Student: What are we starting from?

The target, a bacterial ParE-like toxin domain from a type II toxin-antitoxin system: MVKMMNHNRLQLLPKAEKAIKKLTKKDAALKQRLIEALRQILTDPAEAGEAKTGDLAGIYGYDIYHRGINYEIAYLIDQDDSGHVVVVVVLVGTRENFYEELKRYMKTNQAPFSKP

The starting nanobody: QVQLVESGGGSVQAGGSLRLSCAASGNTDIIKTMGWFRQAPGKEREGVAALIKLLGIPYYADSVKGRFTVSLDNAKNTVYLQMNSLKPEDTALYYCAAARASNTAGFTRPELFDYWGQGTQVTVSA

How does it sit?

Tutor: Every structure and binding outcome here is a computed prediction, not a measurement. Numbering runs sequentially along each chain, without an antibody scheme. The binder's CDR2 lays Ile52, Leu54, Leu55 and Ile57 against a hydrophobic patch that includes the target's Leu10, Leu12, Ile20, Ile35 and Leu38. In CDR3, Ser102 and Thr104 form backbone hydrogen bonds with the target strand at Leu12 and Leu10. Two salt bridges join binder Lys32 to target Glu17 and binder Arg109 to target Asp81.

Student: What happens if the binder's leucine 55 and isoleucine 57 both change to phenylalanine?

Tutor: Predicted affinity falls. The rings reach more of the patch, Phe55 adding target Leu38 and Phe57 adding Ile35 and Leu42. But binder Leu54 loses target Glu17, and binder Tyr59 its hydrogen bond to Arg9, so the bulk may unsettle neighbors.

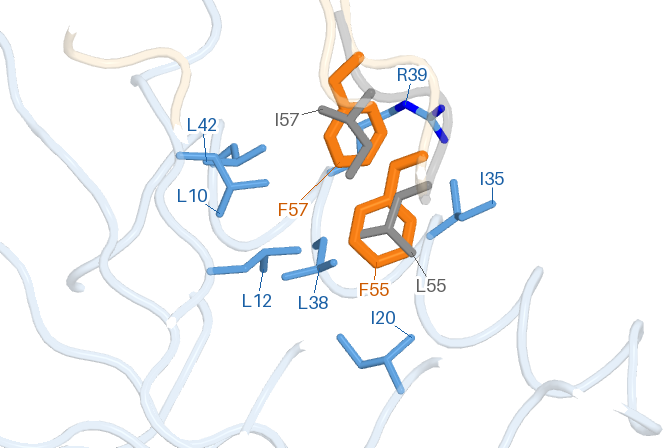
Phenylalanines at 55 and 57 near target Leu10, Ile35 and Leu38, with old side chains gray, new ones orange and target residues blue. Each close-up shows one of several predicted models, with close polar atoms joined by dashes; the text goes by what most predictions agree on, which may be fewer bonds.

Student: And arginine 100 to lysine, with threonine 108 to serine?

Tutor: The pair is predicted to be beneficial and carries forward. Neither residue at 100 holds a steady contact. In CDR3, Thr108 only grazes target Arg9, whereas Ser108 hydrogen-bonds to it. That may help, though neither change is isolated.

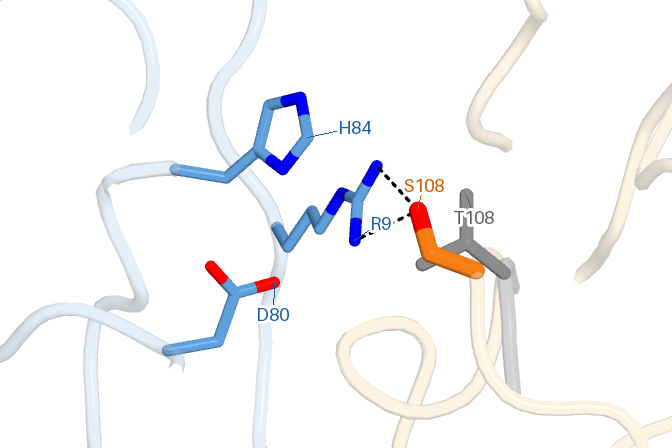
Threonine 108 to serine, near target Arg9, Asp80 and His84.

Student: Leucine 54 to methionine, with serine 102 to threonine?

Tutor: That is a large predicted loss, with no reliable placement on the target. Leu54 normally rests against target Glu17, Ile20 and Lys21, while Ser102 hydrogen-bonds to Glu17 and the backbone of Leu12. Either site could be sensitive to shape.

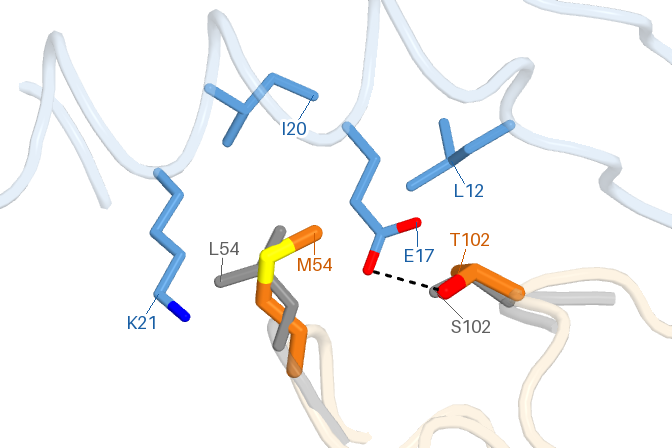
Leucine 54 to methionine and serine 102 to threonine, near target Leu12, Glu17 and Ile20.

Student: Glycine 56 to tyrosine, with serine 102 to glutamate?

Tutor: Predicted affinity is far lower, and the binding position is again uncertain. Gly56 only brushes target Arg39. Glutamate at 102 would replace a small hydroxyl with a negative charge beside target Glu17, a plausible repulsion, although the tyrosine could also interfere.

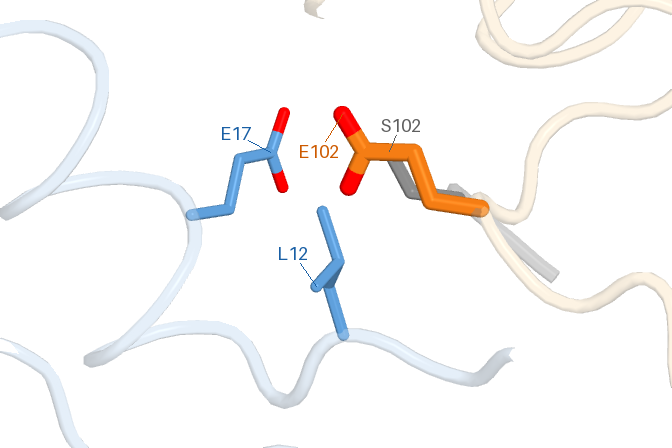
Serine 102 to glutamate, near target Leu12 and Glu17.

Student: What about threonine 104 to leucine alone?

Tutor: It is predicted to bind more tightly and becomes the best design so far. Leucine keeps the backbone pairing with target Leu10 and trades threonine's additional hydrogen bond for packing against that residue. Binder Ile52 also reaches target Leu12. A nonpolar side chain seems to suit this edge of the patch.

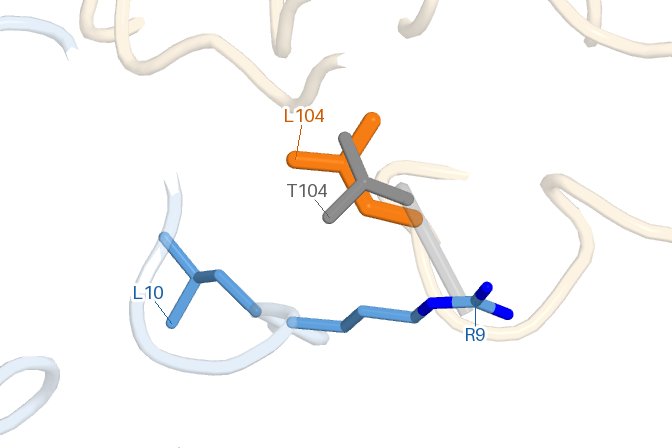
Threonine 104 to leucine, beside target Arg9 and Leu10.

Student: Glycine 56 to leucine, with leucine 104 to isoleucine?

Tutor: Predicted affinity falls sharply. Position 56 makes no steady contact either way. Ile104 keeps the backbone bond but leans on target Arg9 instead of Leu10, and binder Ile52 and Ile57 lose Leu12 and Leu10, respectively. Branching near the backbone may fit poorly, or Leu56 may strain CDR2.

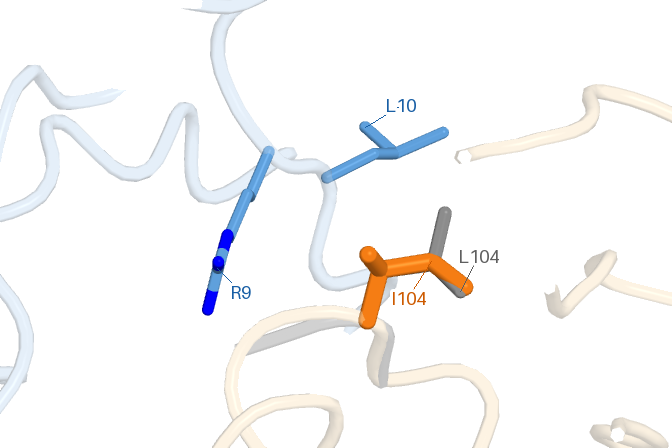
Leucine 104 to isoleucine, beside target Arg9 and Leu10.

Student: Glycine 56 to serine, with serine 108 to asparagine?

Tutor: This is predicted to be neutral and is not kept. Ser56 finds no steady partner, and Asn108 loses the hydrogen bond to target Arg9. Binder Ala105 gains a backbone bond to that arginine, perhaps compensating.

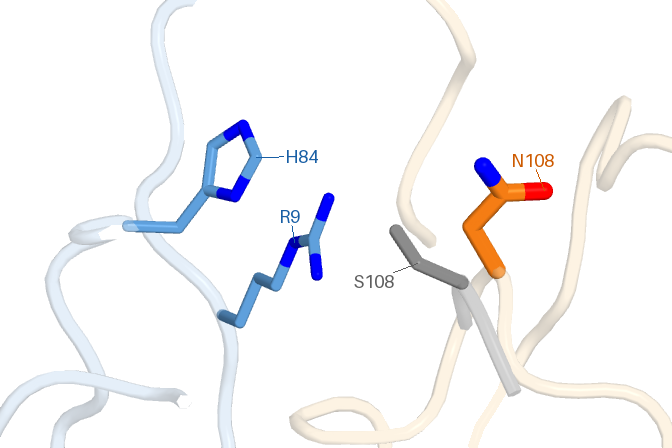
Serine 108 to asparagine, near target Arg9 and His84.

Student: Lysine 32 to glycine, with asparagine 103 to isoleucine?

Tutor: The design is predicted to bind much more weakly. Ile103 touches target Gln11 as asparagine does, but Gly32 gives up CDR1's salt bridge to Glu17. Binder Leu104 also loses its packing on Leu10, and Ser108 its bond to Arg9. Relieving Lys32's closeness to the positive target Lys21 apparently cannot offset this.

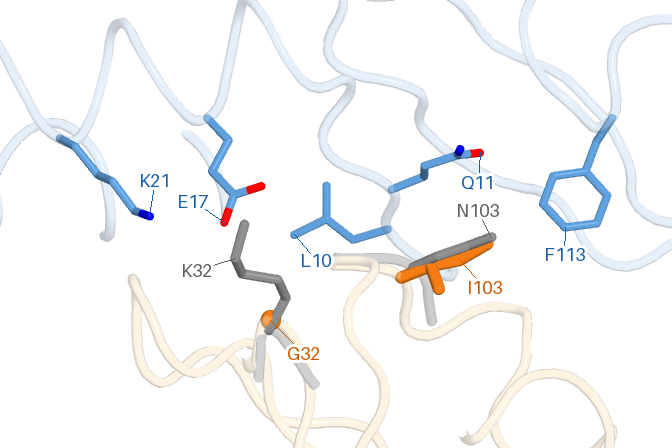
Lysine 32 to glycine and asparagine 103 to isoleucine, near target Gln11, Glu17 and Lys21.

Student: Tyrosine 59 to leucine?

Tutor: That is predicted to be strongly deleterious. This CDR2 tyrosine lies against target Asn6, Asn8 and Arg9, hydrogen-bonding to the arginine. Leucine keeps only the packing on Arg9, and the binder shifts.

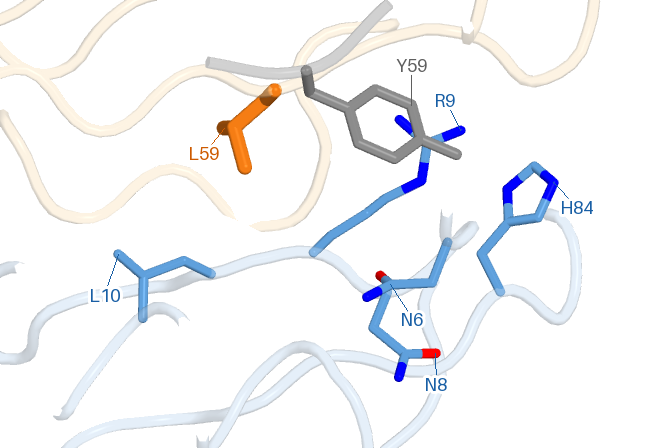
Tyrosine 59 to leucine, near target Asn6, Asn8 and Arg9.

Student: And tyrosine 59 to valine, with glycine 106 to leucine?

Tutor: Predicted affinity rises, and both changes join the best design so far. Valine also touches only Arg9, so the lost tyrosine contacts cannot alone explain leucine's result. Leu106 has no steady contact, but binder Ile57 gains target Ile35, and Ser108 bonds to Asp80. Valine's compact shape or an altered CDR3 could be responsible.

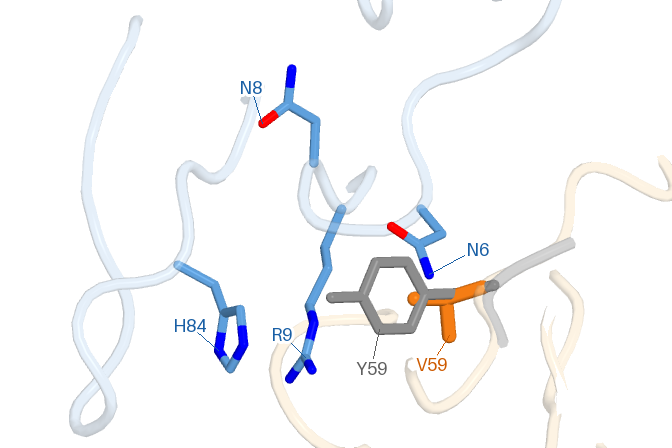
Tyrosine 59 to valine, near target Asn6, Asn8 and Arg9.

Student: Leucine 55 to valine, with leucine 104 to glutamine?

Tutor: Predicted affinity is about the same, so both leucines stay. Val55 remains in the hydrophobic patch, keeping target Ile35 and exchanging Leu12 for Leu38. Gln104 retains leucine's contacts with Arg9 and Leu10 and adds a hydrogen bond to Leu10's backbone, suggesting that reach matters here more than being strictly nonpolar.

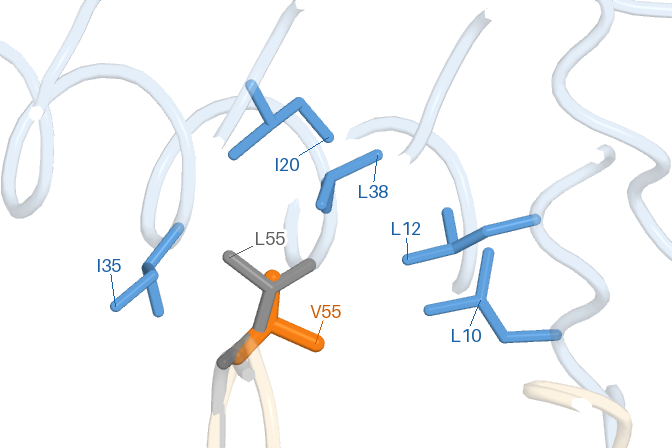
Leucine 55 to valine, near target Leu12, Ile35 and Leu38.

Student: Leucine 55 to lysine?

Tutor: A large predicted loss follows, and no dependable complex emerges. Leucine nestles against target Leu12 and Ile35, where burying a charge would probably be costly.

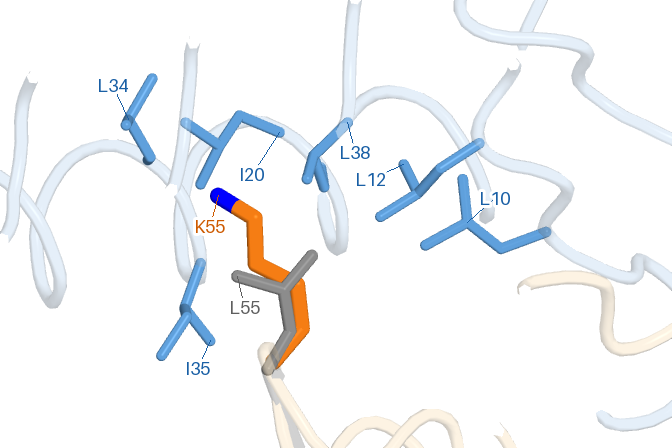
Leucine 55 to lysine, laid onto the earlier design's pose near target Leu12, Ile20 and Ile35.

Student: Phenylalanine 107 to aspartate?

Tutor: Predicted affinity is much lower. The CDR3 ring lies against target Arg9. Aspartate hydrogen-bonds to His84 instead of pairing with that arginine, and binder Ala105 loses target Val86. The ring's broad surface seems more useful, and nearby target Asp80 may repel an acid.

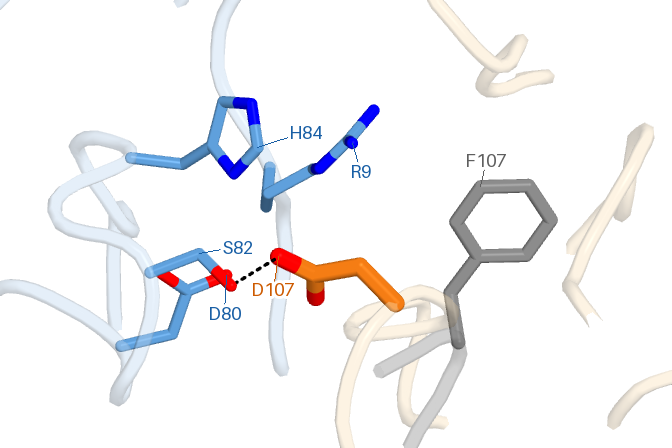
Phenylalanine 107 to aspartate near target Arg9, Asp80 and His84, with the old binder laid onto the new pose.

Student: Threonine 33 to serine?

Tutor: Predicted affinity hardly moves, and threonine stays. Neither residue at this CDR1 position steadily touches the target. Binder Leu104 loses its packing on target Arg9 and Leu10 without apparent cost, a caution against overreading individual contacts.

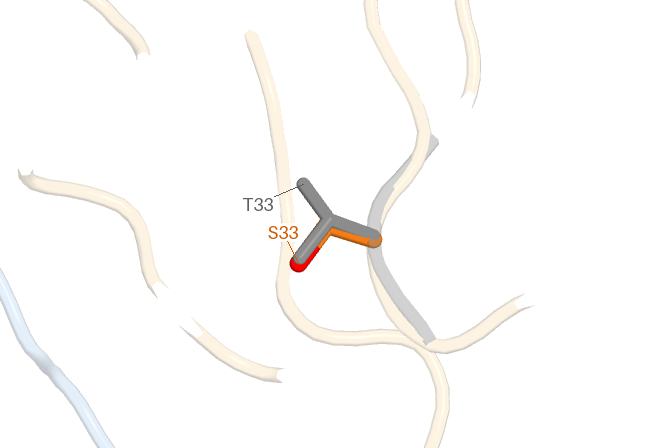
Threonine 33 to serine, with no target residue close enough to draw.

Student: Leucine 104 to threonine, with phenylalanine 113 to valine?

Tutor: This pair is predicted to be deleterious. Threonine regains its extra hydrogen bond but gives up packing on target Arg9 and Leu10, consistent with the earlier preference for leucine. Binder position 113 has no steady target contact, though it might support CDR3.

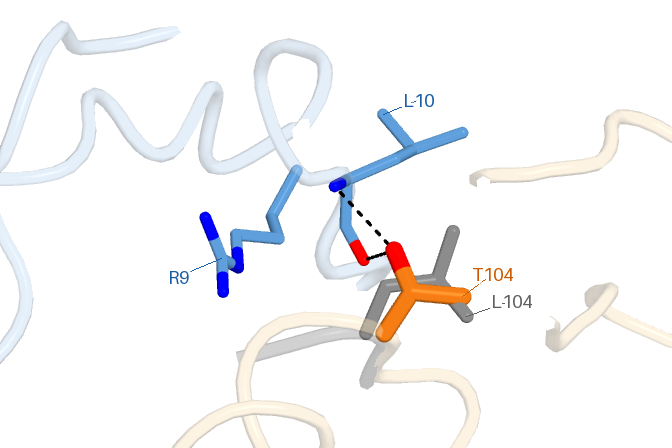
Leucine 104 to threonine, beside target Arg9 and Leu10.

Student: Leucine 54 to lysine?

Tutor: Predicted affinity falls steeply, and the binder has no convincing placement. Leu54 packs against target Ile20, and its backbone hydrogen-bonds to Lys31. Lysine would bring positive charge to a nonpolar contact near target Lys21 and Lys31, probably a poor match.

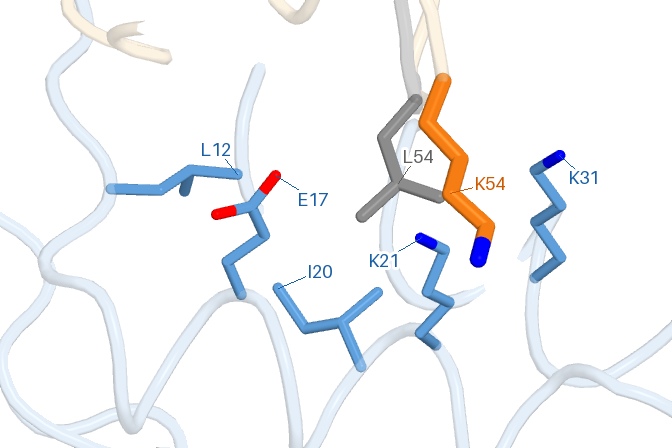
Leucine 54 to lysine, laid onto the earlier design's pose near target Ile20, Lys21 and Lys31.

Student: What do lysine 32 to glycine and asparagine 103 to isoleucine do in the best design so far?

Tutor: They give a predicted loss again, clear but less severe. Ile103 still meets target Gln11, while Gly32 merely grazes Glu17, and binder Ile52 loses Leu10 and Leu12. The missing salt bridge is common to both designs, but so is the isoleucine.

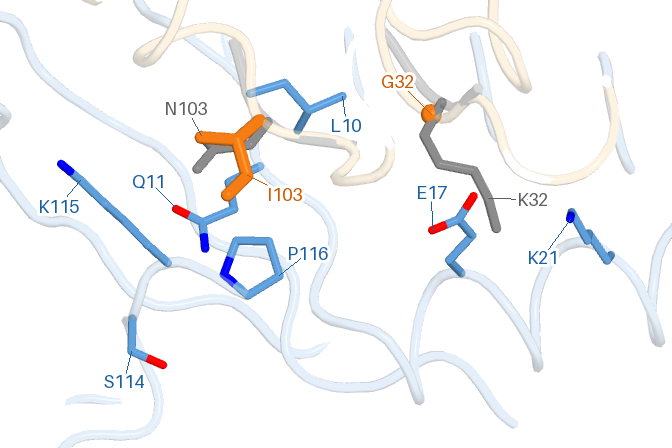
Lysine 32 to glycine and asparagine 103 to isoleucine, near target Gln11, Glu17 and Lys21.

Student: Serine 108 to proline?

Tutor: It is predicted to bind far more weakly. Serine's hydrogen bonds to target Arg9 and Asp80 disappear, the binder shifts, and its Ile52 loses Leu10 and Leu12. Since asparagine is tolerated earlier without a steady contact, proline's rigid backbone may be the larger problem.

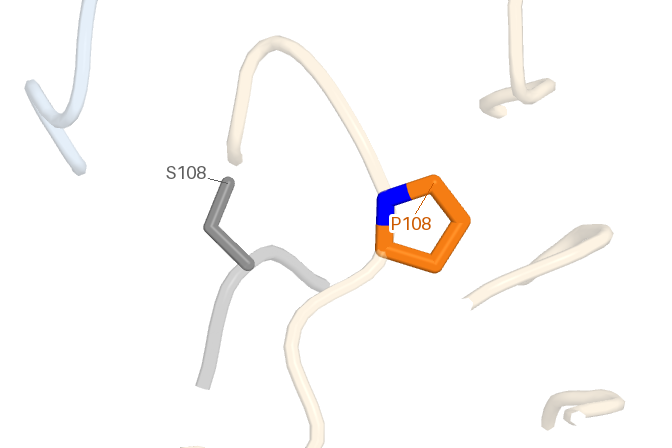
Serine 108 to proline, with the old binder laid onto the new pose and no target residue close enough to draw.

Student: Which design is best overall?

Tutor: The one combining tyrosine 59 to valine, arginine 100 to lysine, threonine 104 to leucine, glycine 106 to leucine and threonine 108 to serine. Its predicted affinity is far higher than the starting design's, and its interface is modelled with confidence.

Its sequence is: QVQLVESGGGSVQAGGSLRLSCAASGNTDIIKTMGWFRQAPGKEREGVAALIKLLGIPVYADSVKGRFTVSLDNAKNTVYLQMNSLKPEDTALYYCAAAKASNLALFSRPELFDYWGQGTQVTVSA

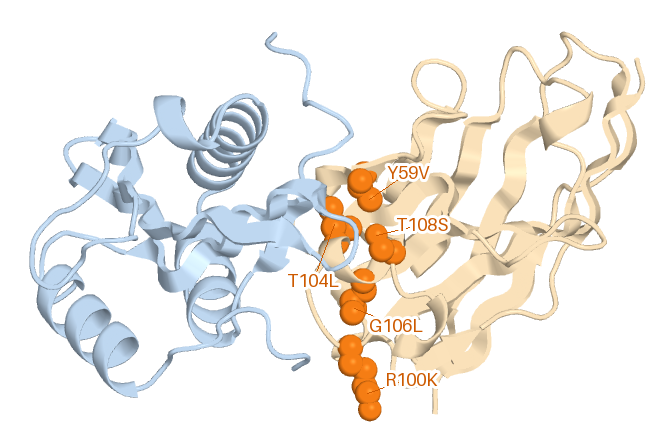
The final complex, with the target pale blue, the binder pale orange and side chains that differ from the start as orange spheres.

Student: So what does this target want from a binder?

Tutor: The predictions favor aliphatic side chains at binder positions 52, 54, 55 and 57, covering target Leu10, Leu12, Ile20, Ile35 and Leu38. They favor CDR3 backbone pairing with the target strand, with a small serine at 102 and a side chain such as leucine at 104 that reaches Leu10. Around target Arg9, they favor the ring of Phe107, the hydroxyl of Ser108 and Val59, the last seen only alongside Leu106. The best design also keeps Lys32 and Arg109 paired with target Glu17 and Asp81.

They disfavor lysine at 54 or 55, leucine at 59, aspartate at 107 and proline at 108. Paired changes also argue, less directly, against phenylalanines at both 55 and 57, bulk at 56, enlarging Ser102 and removing Lys32.